Substitutions in a minibinder against a PD-(D/E)XK endonuclease-like domain-containing protein

Target sequence: MNIPEEIIKAIEKHLESKVIKEKPREPNVFWAVDLSRCIQIRNILLEKPELEKLFIEKEKEKARMLTGLAVHKYLSEILSARMDVEVEPKCEKPIKDFILNVKIVGRPDIVLRQDGRLIPVELKAPTRLYSLPRPEHVSQVMIYKWLLDAPTGYLMYFSHRGWRWWEITGFITTEEIRKRILFPKMPLWPGECQRCKLKRYCPKWSRRRR

Starting binder sequence: GMERLVFDIKKNFGKAVRFEIYDSETGKLAARITVKMIEMSFGPVFVSSIEPADPDLNVKVRFEVDGDYVYVDVYWN

Backbone model:
């Protein structure tokens, strides 16, 4: 037995269990995180859920996930003990019209109450505090605001070198969410295809070189 | 207190701009405010980070986009 290798192996098994969802994606259910990145990722994972493991293939990806989980867990503990907050509440809102009959779903890291209103707060543990905020993170908060009818939301970044936060006062419309479902841009953000873990499974990657 | 800041969209798009707000009556720093305009799928969005000089100060910010400028109204008490 090699003790350090057995410890790493135990950690890796835990991370894999967090990545592979016991409950598969549903065709008419759209998670805020999937709407906040190229929707082709959701389309592939809807058909081939086992591919989610590709997001933590490399040691550095596992290390980032481990760090993010640890920071999120401890921050949630701190905040639950000191503030009136709800941790990871599931939020839902339907879009039902002539074309769509779907459910939009999100799980903000933190929801707090201010002046009788629910305010989402998203917590991130980036390696670096520059080039922030990320548009995919802003999108998540804007969708959480839409789900909660919130007047504002916060995006907070914590690293070993300090912390930074942003107030997200802008709103995403129901029509923009509908557009992401019906007429999606692929990629949603510049540079997304180059970083995409599913590019070799994407029907558009080899033709477009994005 | 109240103050209006001006963000030039053409000059600063995608760049963080930092403002220091001083109370004209006391001469003391009231807040540091960082703002940025970022590209979203449906158009640009303006975001802000507010650092009150005193944690007991209530500092609020509102934005108004007008042409090539975002006007940033800062309130504190």
């Amino acid at each position: 037995m090699n003790i350090p290798e057995e410890i790493i192996k135990a950690i890796e098994k835990h991370l894999e269990s967090k990545v592979i969802k016991e409950k598969p994606r549903e065709p008419n259910v759209f998670w805020a995180v999937d709407l906040s990145r190229c929707i082709q990722i959701r389309n592939i994972l809807l058909e081939k859920p086992e591919l989610e493991k590709l997001f933590i293939e490399k040691e550095k990806e596992k290390a980032r996930m481990l760090t993010g989980l640890a920071v999120h867990k401890y921050l949630s503990e701190i905040l639950s003990a000191r503030m009136d907050v709800e941790v990871e509440p599931k939020c839902e809102k339907p879009i039902k019209d002539f074309i769509l009959n779907v459910k939009i779903v999100g799980r903000p890291d933190i929801v707090l109450r201010q002046d009788g209103r629910l305010i989402p707060v998203e917590l991130k543990a980036p390696t670096r505090l520059y080039s922030l905020p990320r548009p995919e993170h802003v999108s998540q908060v804007m969708i959480y605001k839409w789900l909660l009818d919130a007047p504002t939301g916060y995006l907070m970044y914590f690293s070993h070198r300090g912390w930074r936060w942003w107030e997200i006062t802008g709103f995403i419309t129901t029509e923009e969410i509908r557009k992401r479902i019906l007429f999606p841009k692929m990629p949603l953000w510049p540079g997304e295809c180059q970083r995409c873990k599913l590019k070799r499974y994407c029907p558009k990657w080899s033709r477009r070189r994005r | 207190g109240m103050e209006r800041l001006v963000f030039d969209i053409k000059k600063n798009f995608g760049k963080a701009v930092r403002f220091e707000i001083y109370d004209s009556e006391t001469g003391k720093l009231a807040a540091r405010i960082t703002v940025k305009m970022i590209e979203m799928s449906f158009g640009p969005v303006f975001v802000s980070s507010i650092e009150p000089a005193d944690p007991d100060l209530n500092v609020k910010v509102r934005f108004e986009v007008d042409g090539d400028y975002v006007y940033v109204d800062v309130y504190w008490n």

The site on the target comprises a strand (W165 to I168), helical residues including P135, V138, S139, M142, E176 and R180, and loop residues including L132, P133 and K185 to P190. The 77-residue binder lays its fourth strand along the target strand, pairing binder S48 with target E167 through their backbones. Its third strand and the loop at positions 40 to 42 cover the neighbouring surface. All structures and binding changes described here are computational predictions, not experimental observations.

The first variant changes K to E at position 36, E to Q at position 39 and S to Y at position 49. Binder K36 and S49 hydrogen-bond to the backbones of target L132 and W165, respectively, and both rest on W166, while E39 grazes P135 and W189. This binder should bind far less avidly than the starting design. No reliable bound structure emerges. Losing the two hydrogen bonds is a plausible cause, but the substitutions cannot be separated.

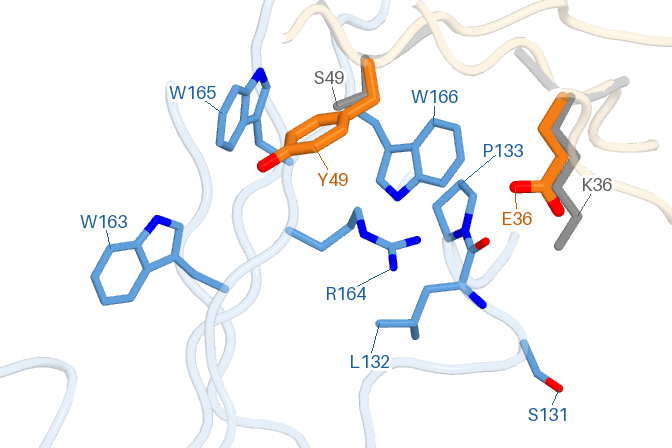
S to Y at position 49 and K to E at position 36, overlaid on the earlier pose near target L132, W165 and W166, with old side chains gray, new ones orange and target residues blue. The close-ups each come from a single predicted structure, whose polar contacts are dashed; the description keeps to bonds found in a majority of the models.

The next variant changes K to V at position 36, I to V at position 38 and F to Y at position 63. Alongside the K36 bond to L132, I38 contacts target V138, and F63, in the fifth strand, brushes T169. Together these push predicted binding downward, and the binding mode becomes uncertain. Valine cannot replace the lysine's hydrogen bond and is shorter than isoleucine, so either change may contribute.

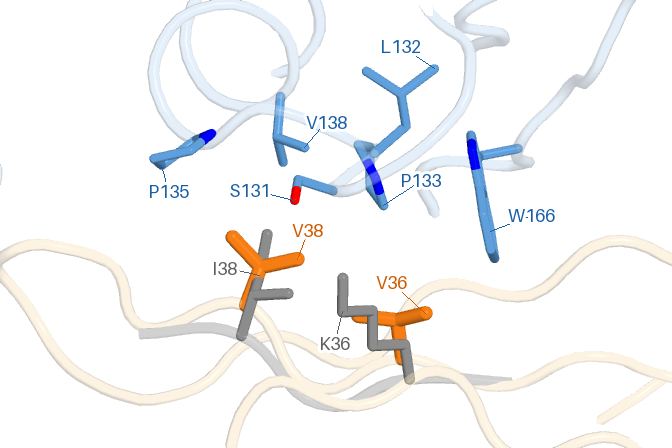
K to V at position 36 and I to V at position 38, with target L132, P133, V138 and W166.

Another combines K to M at position 36, M to V at position 40 and V to Y at position 45. K36 bonds to L132, M40 lies against target P135, V138, S139 and W189, and V45 only skims M142. Once these are introduced, the modelled interaction weakens sharply. With no dependable complex to inspect, the missing amine at 36, shorter side chain at 40 and added bulk at 45 all remain possible causes.

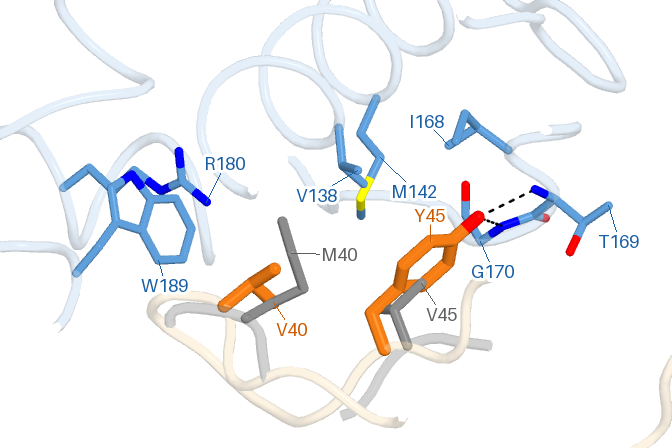
M to V at position 40 and V to Y at position 45, with target V138, M142, I168 and W189.

S to D at position 49 alone replaces the serine that bonds to the W165 backbone beside W166. The predicted consequence for complex formation is a large loss, with no well-defined placement of the binder. Aspartate is charged and normally cannot donate a hydrogen bond, which probably suits this strand edge poorly.

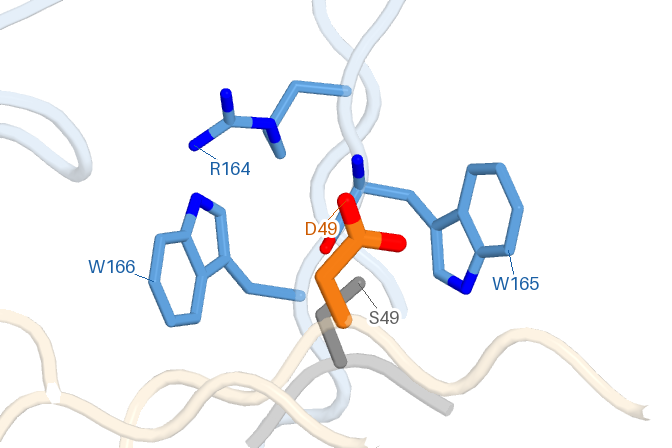
S to D at position 49, overlaid on the earlier pose near target R164, W165 and W166.

F to L at position 42 removes a loop ring that sits against target M142, I172 and E176. With this substitution, the computed interaction is undermined. Leucine instead meets E175, E176 and K179, and its backbone bonds to E176. Binder M40 trades P135 and V138 for M142, and the K36 bond moves to P133. Exchanging nonpolar neighbours for charged ones may explain the loss.

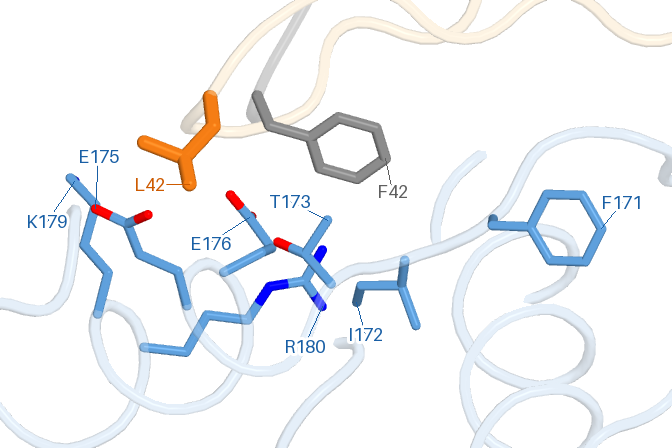
F to L at position 42, with target I172, E175, E176 and K179.

F to Y at position 42 adds a hydroxyl to that same ring beside M142, I172 and E176. With tyrosine in the sequence, affinity is expected to be much lower. The complex cannot be modelled with confidence. Taken with leucine, this suggests that the position needs both the shape and the nonpolar tip of phenylalanine.

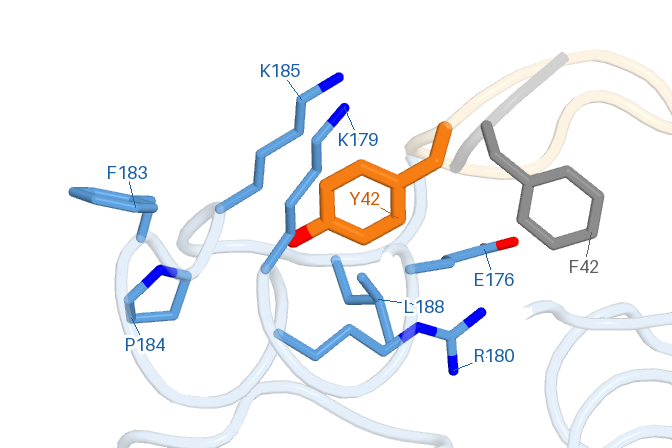
F to Y at position 42, with target E176, K179, R180 and L188.

The following variant changes T to V at position 34, I to S at position 38 and V to A at position 47. T34 touches target W166, I38 touches V138, and V47 nestles among P133, W166 and I168. This binder should bind far less avidly than the starting design, still the best so far. No clear docking arrangement results. Shrinking two hydrophobic side chains probably leaves the nonpolar surface poorly covered, although no substitution is isolated.

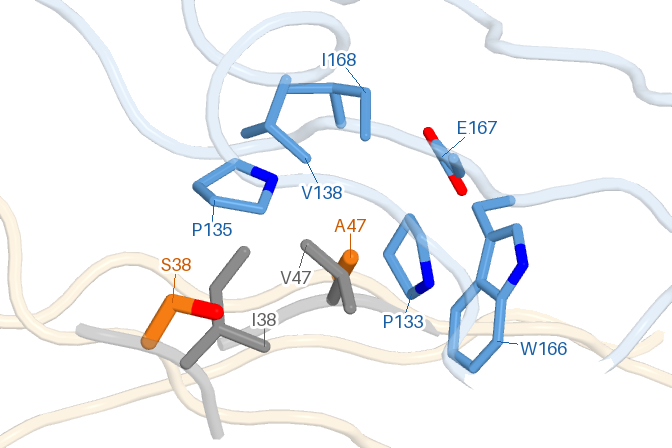
V to A at position 47 and I to S at position 38, with target P133, V138, W166 and I168.

Next come M to D at position 40, V to L at position 47 and F to V at position 63. M40 covers the patch around V138 and W189, V47 contacts P133, W166 and I168, and F63 grazes T169. The set drives predicted binding steeply downward and leaves the bound geometry unresolved. A charge on a largely nonpolar patch is a likely penalty, though the other changes may also matter.

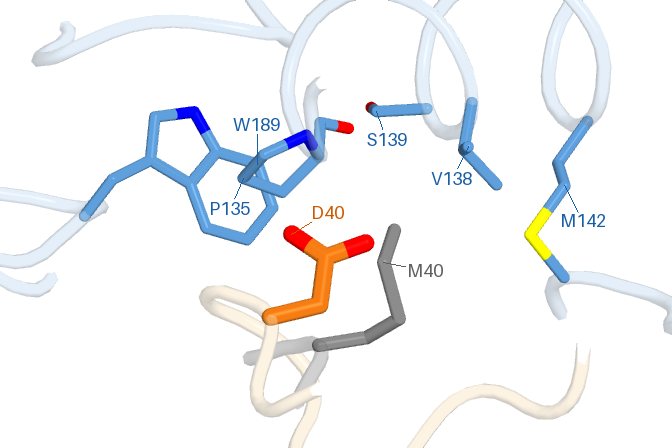
M to D at position 40, overlaid on the earlier pose near target P135, V138, M142 and W189.

I to T at position 38 alone alters the side chain resting on target V138. Once it is introduced, the modelled interaction weakens greatly, and no trustworthy complex forms. Threonine keeps the branching but is smaller and polar. As with the variants carrying valine or serine here, the result suggests a need for hydrophobic bulk.

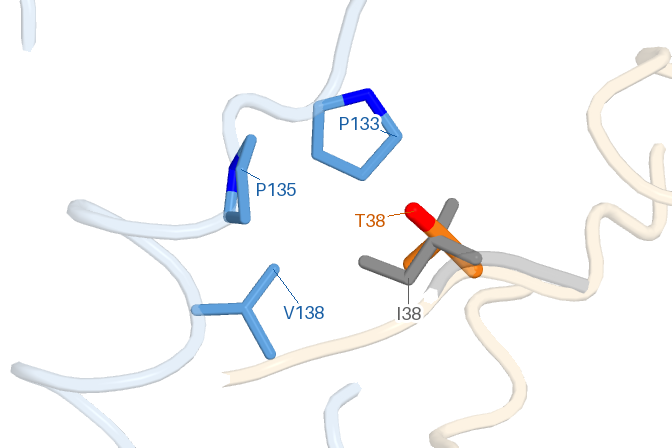
I to T at position 38, overlaid on the earlier pose near target P133, P135 and V138.

M to L at position 40 replaces the methionine against P135, V138, S139 and W189. The predicted consequence is essentially no difference, and methionine stays. Leucine keeps these contacts but swaps S139 for M142. Binder I38 gains P133 and P135, V45 settles on M142, and E51 leaves W165. A similarly sized hydrophobic residue apparently serves equally well.

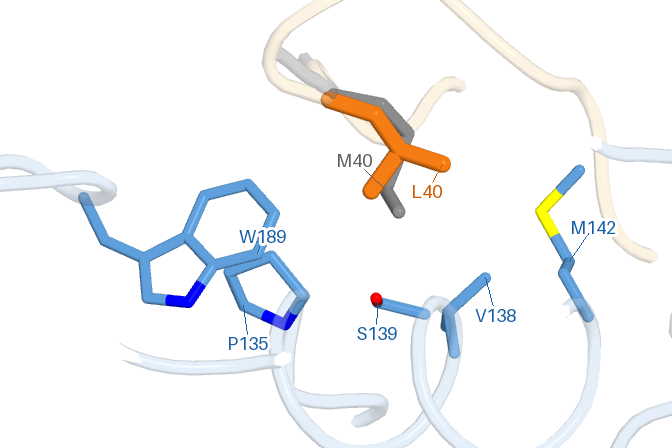
M to L at position 40, with target P135, V138, S139, M142 and W189.

E to F at position 39 replaces a third-strand glutamate that only grazes target P135 and W189. The computed interaction is reinforced, making this the best design so far. Phenylalanine also makes scant contact. Binder I38 gains P133 and P135 and V45 gains M142, while M40 loses P135 and E51 loses W165. The same gains brought no benefit with leucine at 40, so the contacts do not explain the improvement.

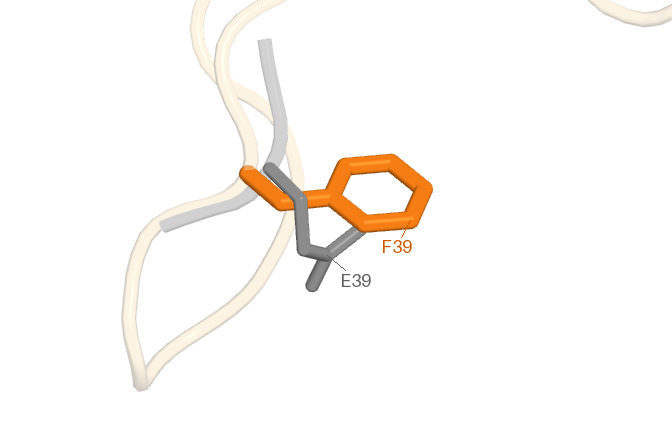
E to F at position 39, with no target residue close enough to be drawn.

On this background, S to I at position 49 replaces the serine bonded to the W165 backbone. With isoleucine in place, expected affinity is far lower than for the best design so far, and the binder finds no convincing position. Tyrosine, aspartate and isoleucine are all larger than serine, suggesting that a small hydrogen-bonding side chain is needed.

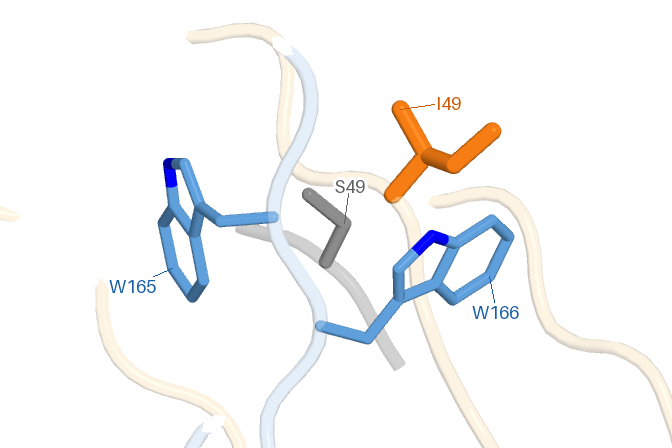
S to I at position 49, with target W165 and W166.

The next variant changes F back to E at position 39, M to F at position 40 and V to L at position 70. F39 brushes P135 and W189, M40 contacts V138, S139 and W189, and V70, in the sixth strand, has no persistent target contact. This binder should bind more avidly than the best design so far, and all three substitutions are carried forward. F40 spans P135, V138, S139, L188 and W189, E39 reaches P190, and L70 still makes no steady contact. Binder S41 gives up hydrogen bonds to R180 and K185 but packs against K185 and L188 and forms a backbone bond with L188, while I38 loses V138. The larger ring may seat the loop better, but its contribution is not isolated.

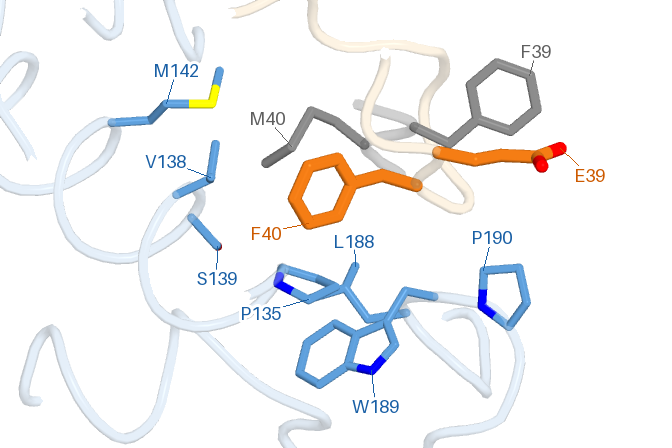
M to F at position 40 and F to E at position 39, with target P135, V138, L188, W189 and P190.

A further variant changes K to R at position 36, F to M at position 46 and I to V at position 50. K36 bonds to L132 and lies on W166, F46 skims T169, and I50 contacts W165. These leave predicted binding about level and are not kept. Arginine preserves both lysine contacts, M46 remains peripheral, and V50 only grazes W165. A long hydrogen-bond donor at 36 seems sufficient, consistent with the losses in variants carrying glutamate, valine or methionine.

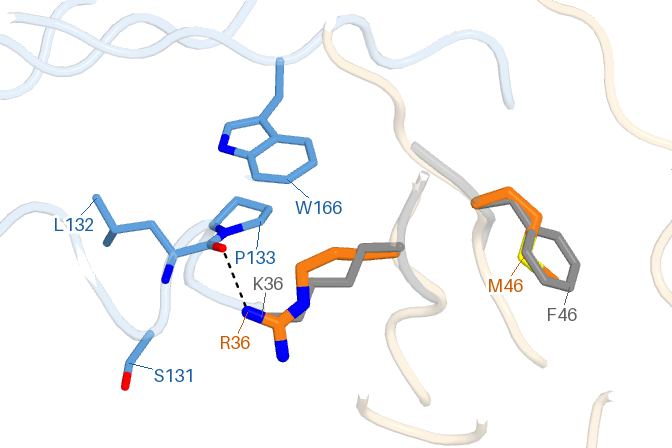
K to R at position 36 and F to M at position 46, with target L132, P133 and W166.

E to Q at position 39 neutralizes the glutamate resting on target P190. Once it is introduced, the modelled interaction persists nearly unaltered, and glutamate is retained. Glutamine lightly touches L188, W189 and P190, and binder F42 regains M142. The charge at 39 appears dispensable.

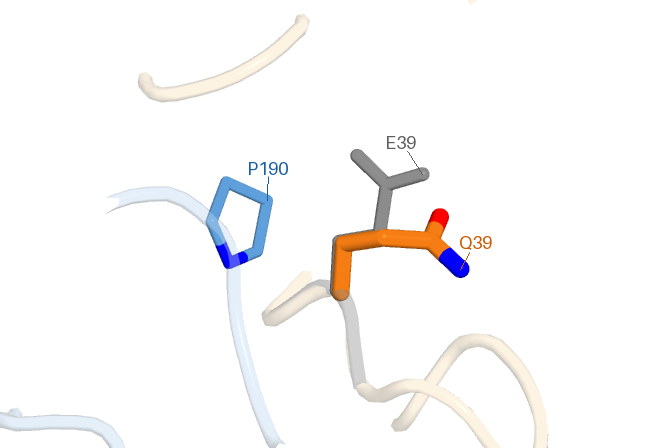
E to Q at position 39, with target P190.

The best design overall differs from the start by M to F at position 40 and V to L at position 70. It is predicted to bind far better, with a confidently modelled interface.

Final binder sequence: GMERLVFDIKKNFGKAVRFEIYDSETGKLAARITVKMIEFSFGPVFVSSIEPADPDLNVKVRFEVDGDYLYVDVYWN

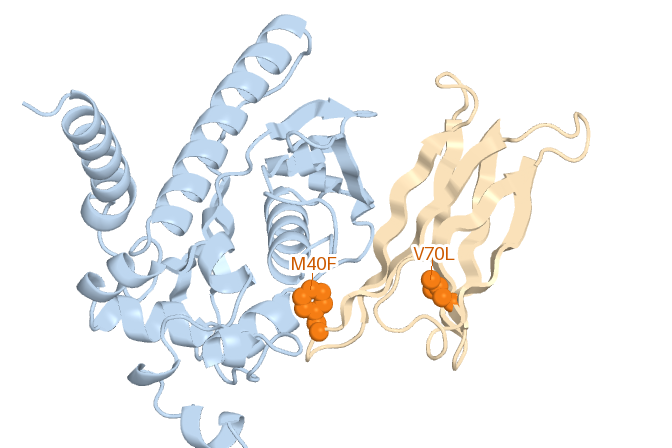
The final complex, with the target pale blue, the binder pale orange and side chains that differ from the start as orange spheres.

For this target, the predictions favor a binder strand paired with E167 through position 48, serine at 49 for the W165 backbone, and lysine or arginine at 36 for the L132 backbone. They favor nonpolar coverage of P133, P135, V138, W166 and W189, supplied by isoleucine at 38, valine at 47 and a large hydrophobic residue at 40, phenylalanine in the best design. Position 42 does best as phenylalanine, while 39 tolerates varied chemistry. The changes to avoid are larger or charged residues at 49, smaller or polar ones at 38, and leucine or tyrosine at 42. Losing the donor at 36, shrinking or charging 40 and altering 47 also look unfavorable, though these were tested only in combination.